# Side-chain changes in a nanobody against a marsupial galectin

The target is a galectin, or possibly one domain of it, from the marsupial order Diprotodontia.

Target sequence: MAQPIAAYDMNLTQGAFIRIAGDILPDARHFSIDIGEDNSNFALHFNARFNYLGSHHVIICNTKRGDYFGRERKMKHFPFQRGARTEIFIAFDERFFVVKLHDGFVFSFLNRTDTERINYVGTHGDIAVRSLGFE

Starting nanobody sequence: QVQLQESGGGLVQPGGSLRLSCAASGFTGDAVLQSWVRQAPGEGREWVSSITVGDGDTYYADSVKGRFTIARDNVKNTLYLLMDSLKSDDTAVYYCARLVFGGSSGPKRYWGQGTQVTVSS

A model of the two together, with the target as the first chain:
């Protein structure tokens, strides 16, 4: 398990672009990227699962308000490999998060919240983050 | 170079229907999100509807849900907004927008010129 990385008070508005580059651990079970108001309220919870919580090789996206996760959304594509380098791009566009994975696959996730700003970006689990960029 | 061109606006009576079109040309990056946004006189912009290119899911503002339908024609590279049961509150300039991931420079958002929709009693 790698050290979590967090950025607070980002004040990112519509059009903001986040780049996460890192190395997936050789024995990875899962990792997450969380984006929202703070470390307890995620407009986007992006969870890549190699083998975690009964899921196998799937990306699960969700929203978290305090202790409560909403309805999971399973993505049909999983390009991550244990021990490999990866790069994930996340754009915040008014009503949507738009995610581009390192292999070029792109999907969107509806912003289920009223937030117009991103104040928190965090990573957890089995990814060693090399850089976290904002534009 | 890159261009989004709206058409299909006009004057219609309440309860009527219109189909808006947005033809896209000159784009070299992947279009990942396509949207309709409207602006009534003296007001801010209001998001109306979006369609995602990857999974094709559609989304609507509460104010138009059940009355408007967004669709895409991949062959013609054209985005549509089918508007039924129009109300005076739907009077606005309607813009299409496209979010495109470029190469290393990140995503860019492009706008059309807009098309006027007027619903008069």

The site lies mostly on the galectin's strands, where a hydrophobic surface including Phe17, Phe89, Phe96, Val98 and Val106 adjoins the charged residues Arg73, Asp93, Arg95 and Lys100. Numbering is sequential along each chain and follows no antibody scheme.

All structures and outcomes here are computed predictions, and no binding has been measured. Each mutant is made from, and compared with, the running best, which is initially the starting nanobody.

## 1. p.Tyr59Val

What happens when p.Tyr59Val shortens an aromatic side chain in CDR2?

The change is predicted to weaken binding and is dropped. Tyr59 rests against the target's Phe96 and Leu110, and valine still reaches both. Since the partners are the same, the likely difference is that a broad ring covers them better than a small branched side chain.

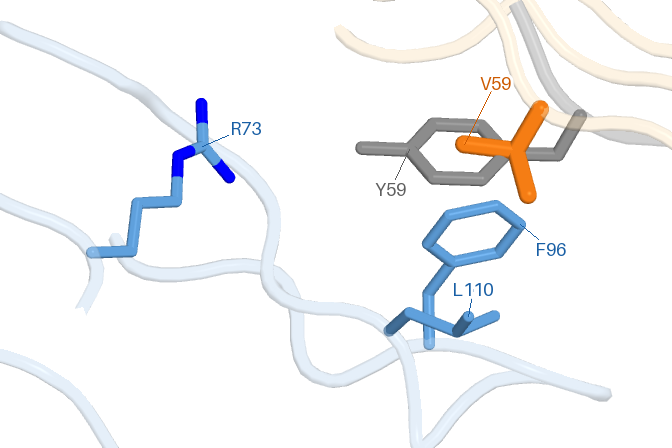
The p.Tyr59Val change, with the old side chain in gray, the new one in orange and target Arg73, Phe96 and Leu110 in blue. The close-ups each come from a single predicted structure, whose polar contacts are dashed; the text counts only contacts that most of the models share.

## 2. p.Phe101Gly + p.Pro107Val

How does the nanobody fare with p.Phe101Gly + p.Pro107Val, both in CDR3?

It underperforms severely in silico, so neither change is kept. Originally, Phe101 lies against target Phe89, Val98, Lys100 and Val106, while Pro107 meets target Phe17 and Ala91. The mutant cannot be placed reliably on the galectin. Removing a large ring from a hydrophobic patch is a plausible cause, though this pair does not isolate it.

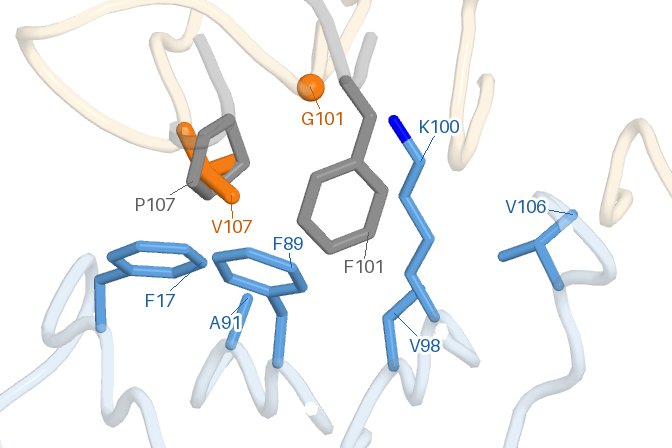
The p.Phe101Gly + p.Pro107Val changes among target Phe17, Phe89, Ala91, Val98, Lys100 and Val106.

## 3. p.Phe101Leu

What does p.Phe101Leu, an aromatic-to-aliphatic exchange in CDR3, do?

It is predicted to diminish binding, and phenylalanine stays. Leucine keeps target Lys100 and picks up Phe17, but loses Phe89, Val98 and Val106. A new contact between binder Asp55 and target Phe107 does not make up the difference. Hydrophobicity alone seems insufficient here, and the ring's size and flat shape probably matter.

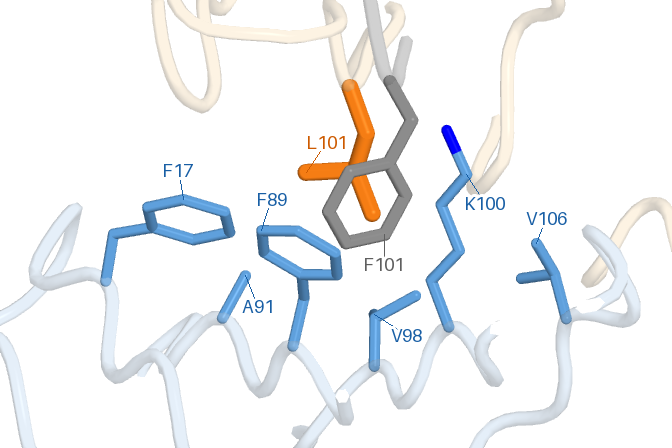
The p.Phe101Leu change beside target Phe17, Phe89, Val98, Lys100 and Val106.

## 4. p.Pro107Leu

How does p.Pro107Leu, further along CDR3, affect the design?

Predicted binding is about the same, and the running best stands. Leucine retains proline's contact with target Ala91 but not with Phe17. The nanobody also shifts, and its Leu99 leaves target Val98. The interface appears able to absorb this rearrangement without profiting from it.

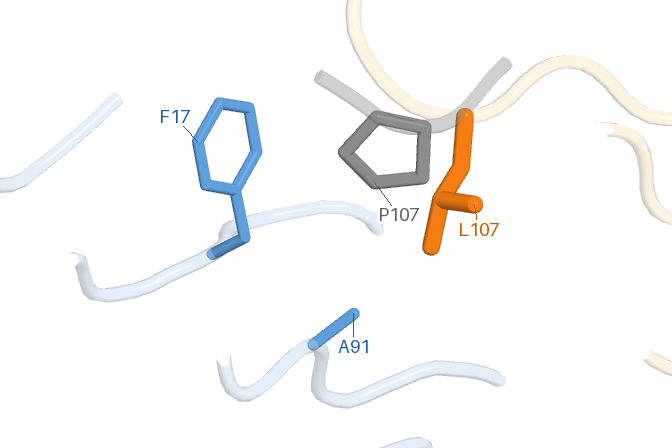
The p.Pro107Leu change next to target Phe17 and Ala91.

## 5. p.Ser50Glu + p.Arg109Gly

What follows from p.Ser50Glu + p.Arg109Gly, in CDR2 and CDR3 respectively?

The pair is predicted to weaken binding greatly and is discarded. In the running best, Ser50 touches target Phe96, and Arg109 forms a salt bridge with target Asp93. No dependable bound arrangement emerges for the mutant. Glycine cannot make that bridge, and glutamate may crowd a spot suited to a small neutral residue, so either change could be responsible.

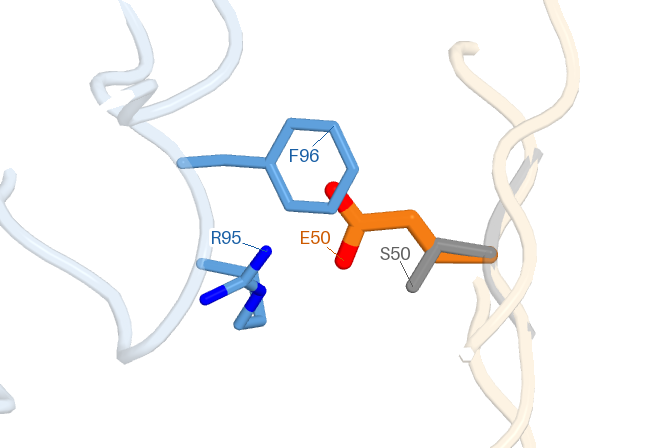
The p.Ser50Glu change near target Arg95 and Phe96, with the mutant overlaid on the earlier design's pose.

## 6. p.Asp57Tyr + p.Gly106Leu

What comes of enlarging a CDR2 residue and a CDR3 residue with p.Asp57Tyr + p.Gly106Leu?

This mutant underperforms in silico and is set aside. Tyr57 lies against target Arg73, where aspartate had a salt bridge. Leu106 makes fuller contact with target Phe17 than glycine did, but binder Pro107 loses target Ala91. The added packing may not repay those losses, although the two changes cannot be judged separately.

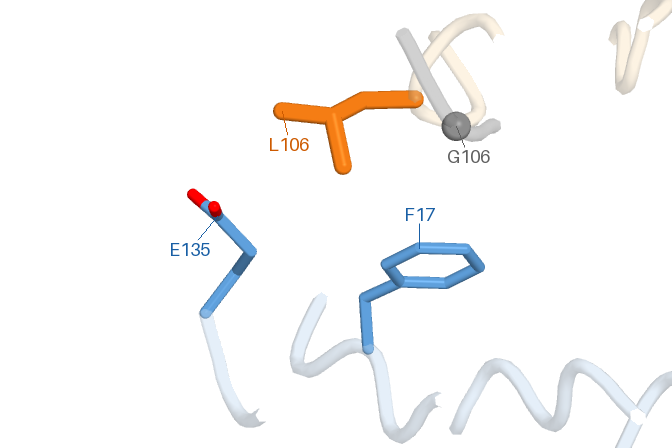
The p.Gly106Leu change alongside target Phe17 and Glu135.

## 7. p.Ser50Asp + p.Tyr59Phe

How do the CDR2 changes p.Ser50Asp + p.Tyr59Phe compare with the running best?

Together they are predicted to diminish binding, and neither is retained. Asp50 keeps serine's contact with target Phe96 and adds a salt bridge to target Arg95. Phe59, which lacks only tyrosine's hydroxyl, leaves target Phe96 and Leu110 and merely grazes Ser108. The cost could lie in that lost packing or in stripping water from a charge beside an aromatic ring.

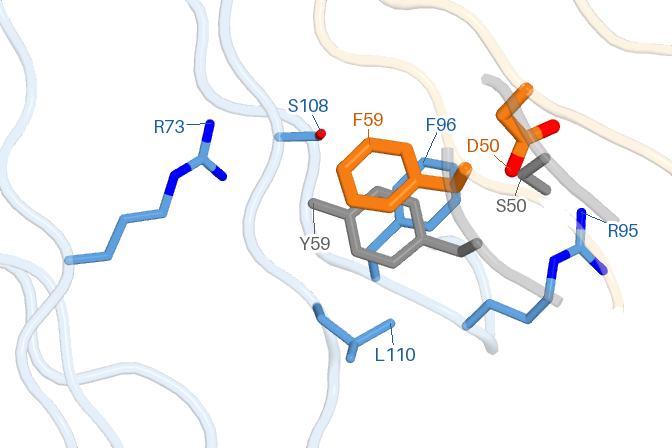
The p.Ser50Asp + p.Tyr59Phe changes with target Arg73, Arg95, Phe96, Ser108 and Leu110.

## 8. p.Asp55Trp + p.Pro107Val

What is the effect of p.Asp55Trp + p.Pro107Val, spanning CDR2 and CDR3?

The mutant roughly ties in silico and is not adopted. Trp55 trades the salt bridge with target Arg73 for packing against Cys61, Arg73, Lys74, Met75, Phe107 and Phe109, plus a hydrogen bond to the Lys74 backbone. Binder Val53 gains a backbone-to-backbone hydrogen bond with target Ser108. Meanwhile, Val107 keeps target Ala91 but loses Phe17, and binder Leu99 leaves target Val98. Gains and losses may cancel: a wider footprint need not mean stronger predicted binding.

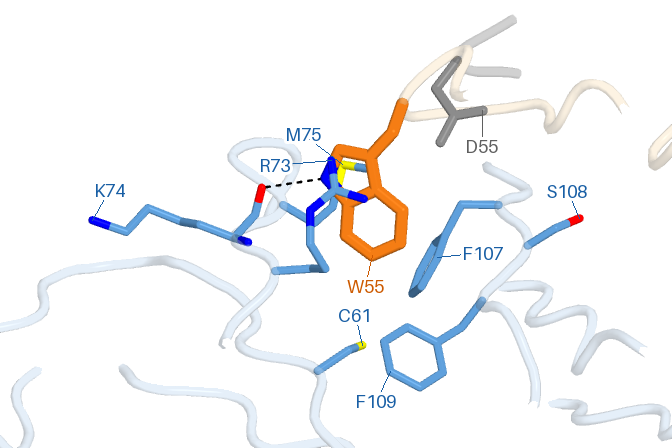
The p.Asp55Trp change amid target Cys61, Arg73, Lys74, Met75, Phe107, Ser108 and Phe109.

## 9. p.Gly54Thr + p.Arg109Lys

Where does p.Gly54Thr + p.Arg109Lys, again in CDR2 and CDR3, leave the design?

The pair is predicted to strengthen binding, and this mutant becomes the running best. Gly54 had no stable contact, whereas threonine leans on target Phe105 and hydrogen-bonds to the backbone of target Val106. With a methyl and a hydroxyl, it is equipped for both roles. Lys109 preserves arginine's salt bridge to target Asp93 and adds one to neighboring Glu94. Either change, or both, could supply the gain.

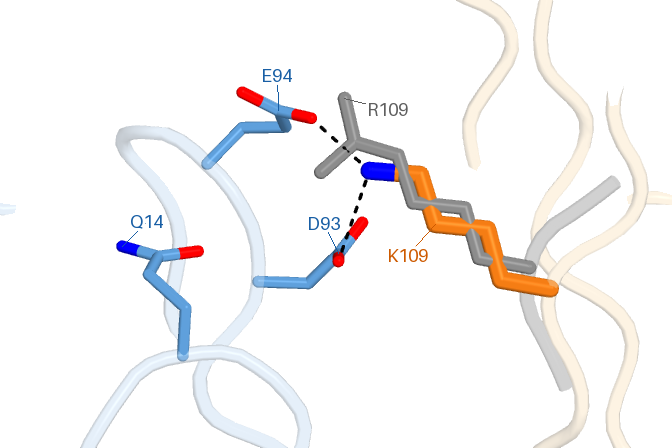
The p.Arg109Lys change near target Gln14, Asp93 and Glu94.

## 10. p.Ser105His

What happens when p.Ser105His puts an imidazole ring into CDR3?

Binding is predicted to stay about level, so serine remains. Serine has no lasting contact with the galectin, and histidine only brushes target Phe89 and Lys100. This position probably lies too far from the surface for the exchange to matter much.

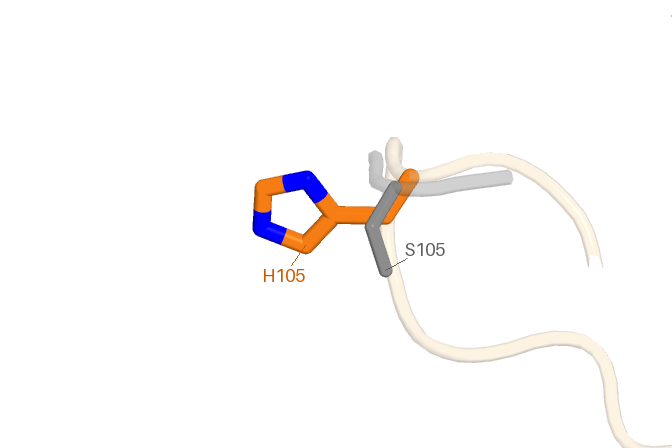
The p.Ser105His change, with no target residue near enough to be drawn.

## 11. p.Thr54Ile + p.Asp55Tyr

How do the adjacent CDR2 changes p.Thr54Ile + p.Asp55Tyr fare?

They are predicted to weaken binding and are dropped. Isoleucine still meets target Phe105 but has no hydroxyl for the hydrogen bond to target Val106. Tyr55 gives up the salt bridge with target Arg73, instead contacting Met75 and Lys76 and hydrogen-bonding to the latter's backbone. Binder Asp57 now bridges to Arg73. The missing threonine hydrogen bond is a reasonable suspect, but it is not tested alone.

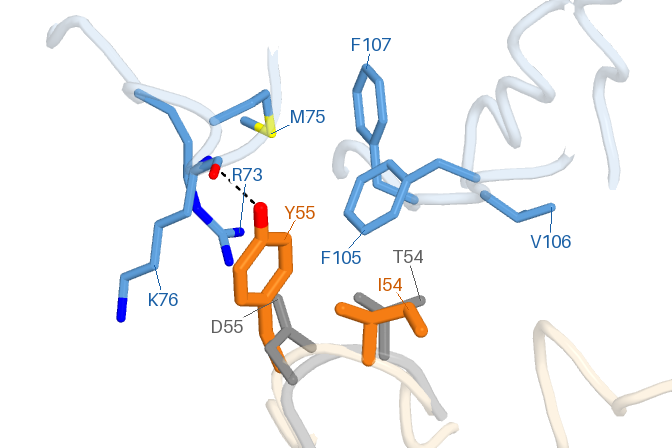
The p.Thr54Ile + p.Asp55Tyr changes beside target Arg73, Met75, Lys76, Phe105 and Val106.

## 12. p.Thr52His + p.Lys109His

What results when p.Thr52His + p.Lys109His places histidine in both CDR2 and CDR3?

The mutant underperforms by a wide margin in silico and is rejected. Thr52 only skims target Phe96 and Ser108, while Lys109 pairs with target Asp93 and Glu94. The mutant's placement is too uncertain to assign contacts. Histidine, shorter than lysine and mostly uncharged, probably suits that acidic pair poorly, and a ring at 52 may also cause crowding.

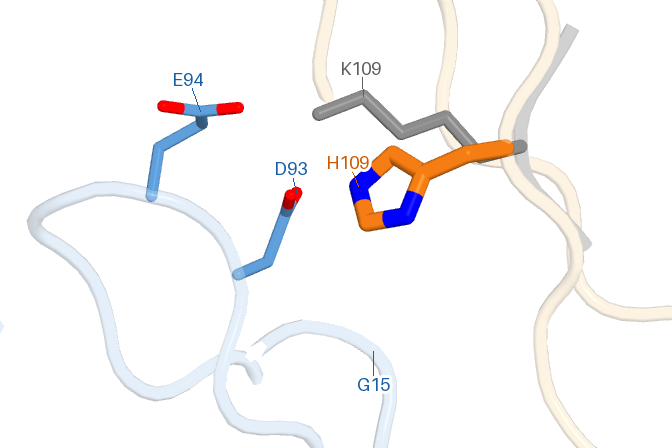
The p.Lys109His change with target Gly15, Asp93 and Glu94.

## 13. p.Gly106Arg

What does a long, positive side chain in CDR3 do in p.Gly106Arg?

It is predicted to boost binding greatly, making this mutant the running best. Glycine scarcely reached target Phe17. Arginine lies against that ring, forms a salt bridge with target Glu135 and hydrogen-bonds to the backbone of target Gly15. Binder Phe101 also gains target Phe17, and binder Ser104 gains target Phe89.

Arginine seems to fit because its hydrocarbon stem can cover the ring while its charged tip reaches polar partners. The leucine tried here earlier, alongside another change, could offer only packing.

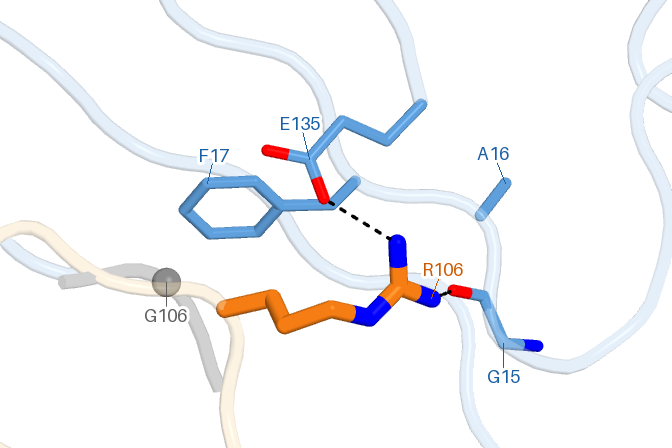
The p.Gly106Arg change among target Gly15, Ala16, Phe17 and Glu135.

## 14. p.Thr52Glu

How does the design respond to p.Thr52Glu, which adds an acid to CDR2?

The change is predicted to diminish binding, so threonine stays. Where threonine made only glancing contact, glutamate bridges to target Arg73, packs against target Ser108 and hydrogen-bonds to its side chain and backbone. Binder Phe101 also gains target Val106. However, binder Ser104 leaves target Phe89, and binder Arg106 loses its hydrogen bond to target Gly15. Local gains in CDR2 may come at the expense of how CDR3 sits.

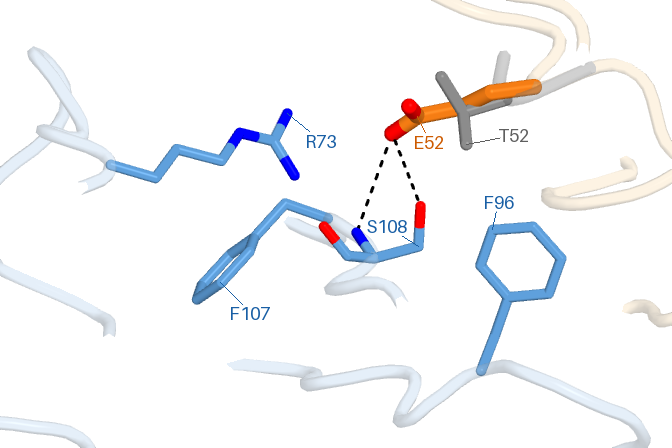
The p.Thr52Glu change next to target Arg73, Phe96, Phe107 and Ser108.

## 15. p.Leu33Val + p.Pro107Val

What comes of introducing valines into CDR1 and CDR3 with p.Leu33Val + p.Pro107Val?

The combination is predicted to weaken binding sharply and is discarded. Val33, like leucine, touches target Phe96. Val107 keeps target Ala91 but exchanges Phe17 for Val98. Elsewhere in the binder, Leu99 loses target Val98, Phe101 loses target Phe17, and Gly103 loses its backbone hydrogen bond to target Lys100. New packing of binder Thr52 on target Phe96 and binder Ser105 on target Phe89 does not compensate.

Valine at 107 appeared in an earlier neutral pair, so the cause may be the shorter residue at 33, or a CDR3 that is less tolerant once Arg106 is present.

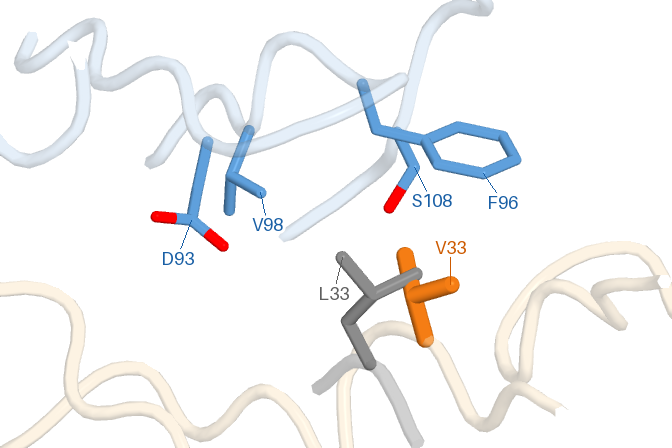
The p.Leu33Val change near target Asp93, Phe96, Val98 and Ser108.

## 16. p.Thr52Glu + p.Phe101Leu

How do two previously separate changes, in CDR2 and CDR3, behave as p.Thr52Glu + p.Phe101Leu?

In silico the mutant underperforms heavily, leaving the running best in place. Glu52 again bridges to target Arg73 and hydrogen-bonds to target Ser108. Leu101 contacts target Lys100 and Val106 but gives up Phe17, Phe89 and Val98. The hydrogen bonds from binder Thr54 and Gly103 disappear, as does the contact between binder Leu99 and target Asp93. Each change was unfavorable alone, and their costs appear to accumulate.

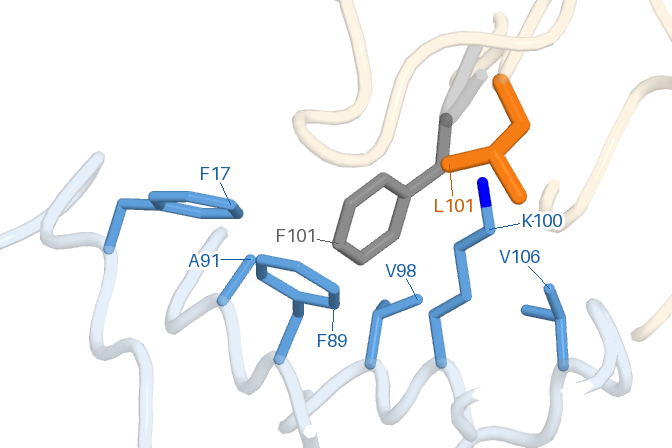
The p.Phe101Leu change with target Phe17, Phe89, Ala91, Val98, Lys100 and Val106.

## The overall best and what the predictions favor

The overall best is mutant 13, which carries p.Gly54Thr + p.Gly106Arg + p.Arg109Lys and far outperforms the starting nanobody in silico. Its interface is predicted with confidence.

Final nanobody sequence: QVQLQESGGGLVQPGGSLRLSCAASGFTGDAVLQSWVRQAPGEGREWVSSITVTDGDTYYADSVKGRFTIARDNVKNTLYLLMDSLKSDDTAVYYCARLVFGGSSRPKKYWGQGTQVTVSS

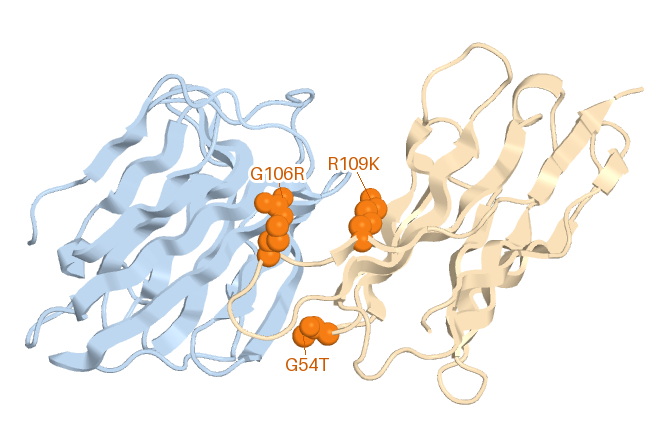
The whole final complex, with the target in pale blue, the binder in pale orange and side chains that differ from the start as orange spheres.

The predictions favor aromatic coverage of this galectin's hydrophobic strands. Binder Phe101 spans target Phe17, Phe89, Val98 and Lys100, while binder Tyr59 joins Leu33, framework Trp47 and the small Ser50 around target Phe96.

Around that core, they favor side chains that combine packing with a polar interaction. The clearest is arginine at binder position 106, facing target Phe17 and Glu135. Lysine at 109, facing target Asp93 and Glu94, and threonine at 54, facing target Phe105 and the Val106 backbone, are supported as a pair.

They disfavor smaller side chains at binder positions 101 and 59, and glutamate at 52. Acids at 50, valine at 33 and loss of the positive charge at 109 also look best avoided, although that evidence comes only from paired changes. New contacts seem most useful when the existing CDR3 contacts survive.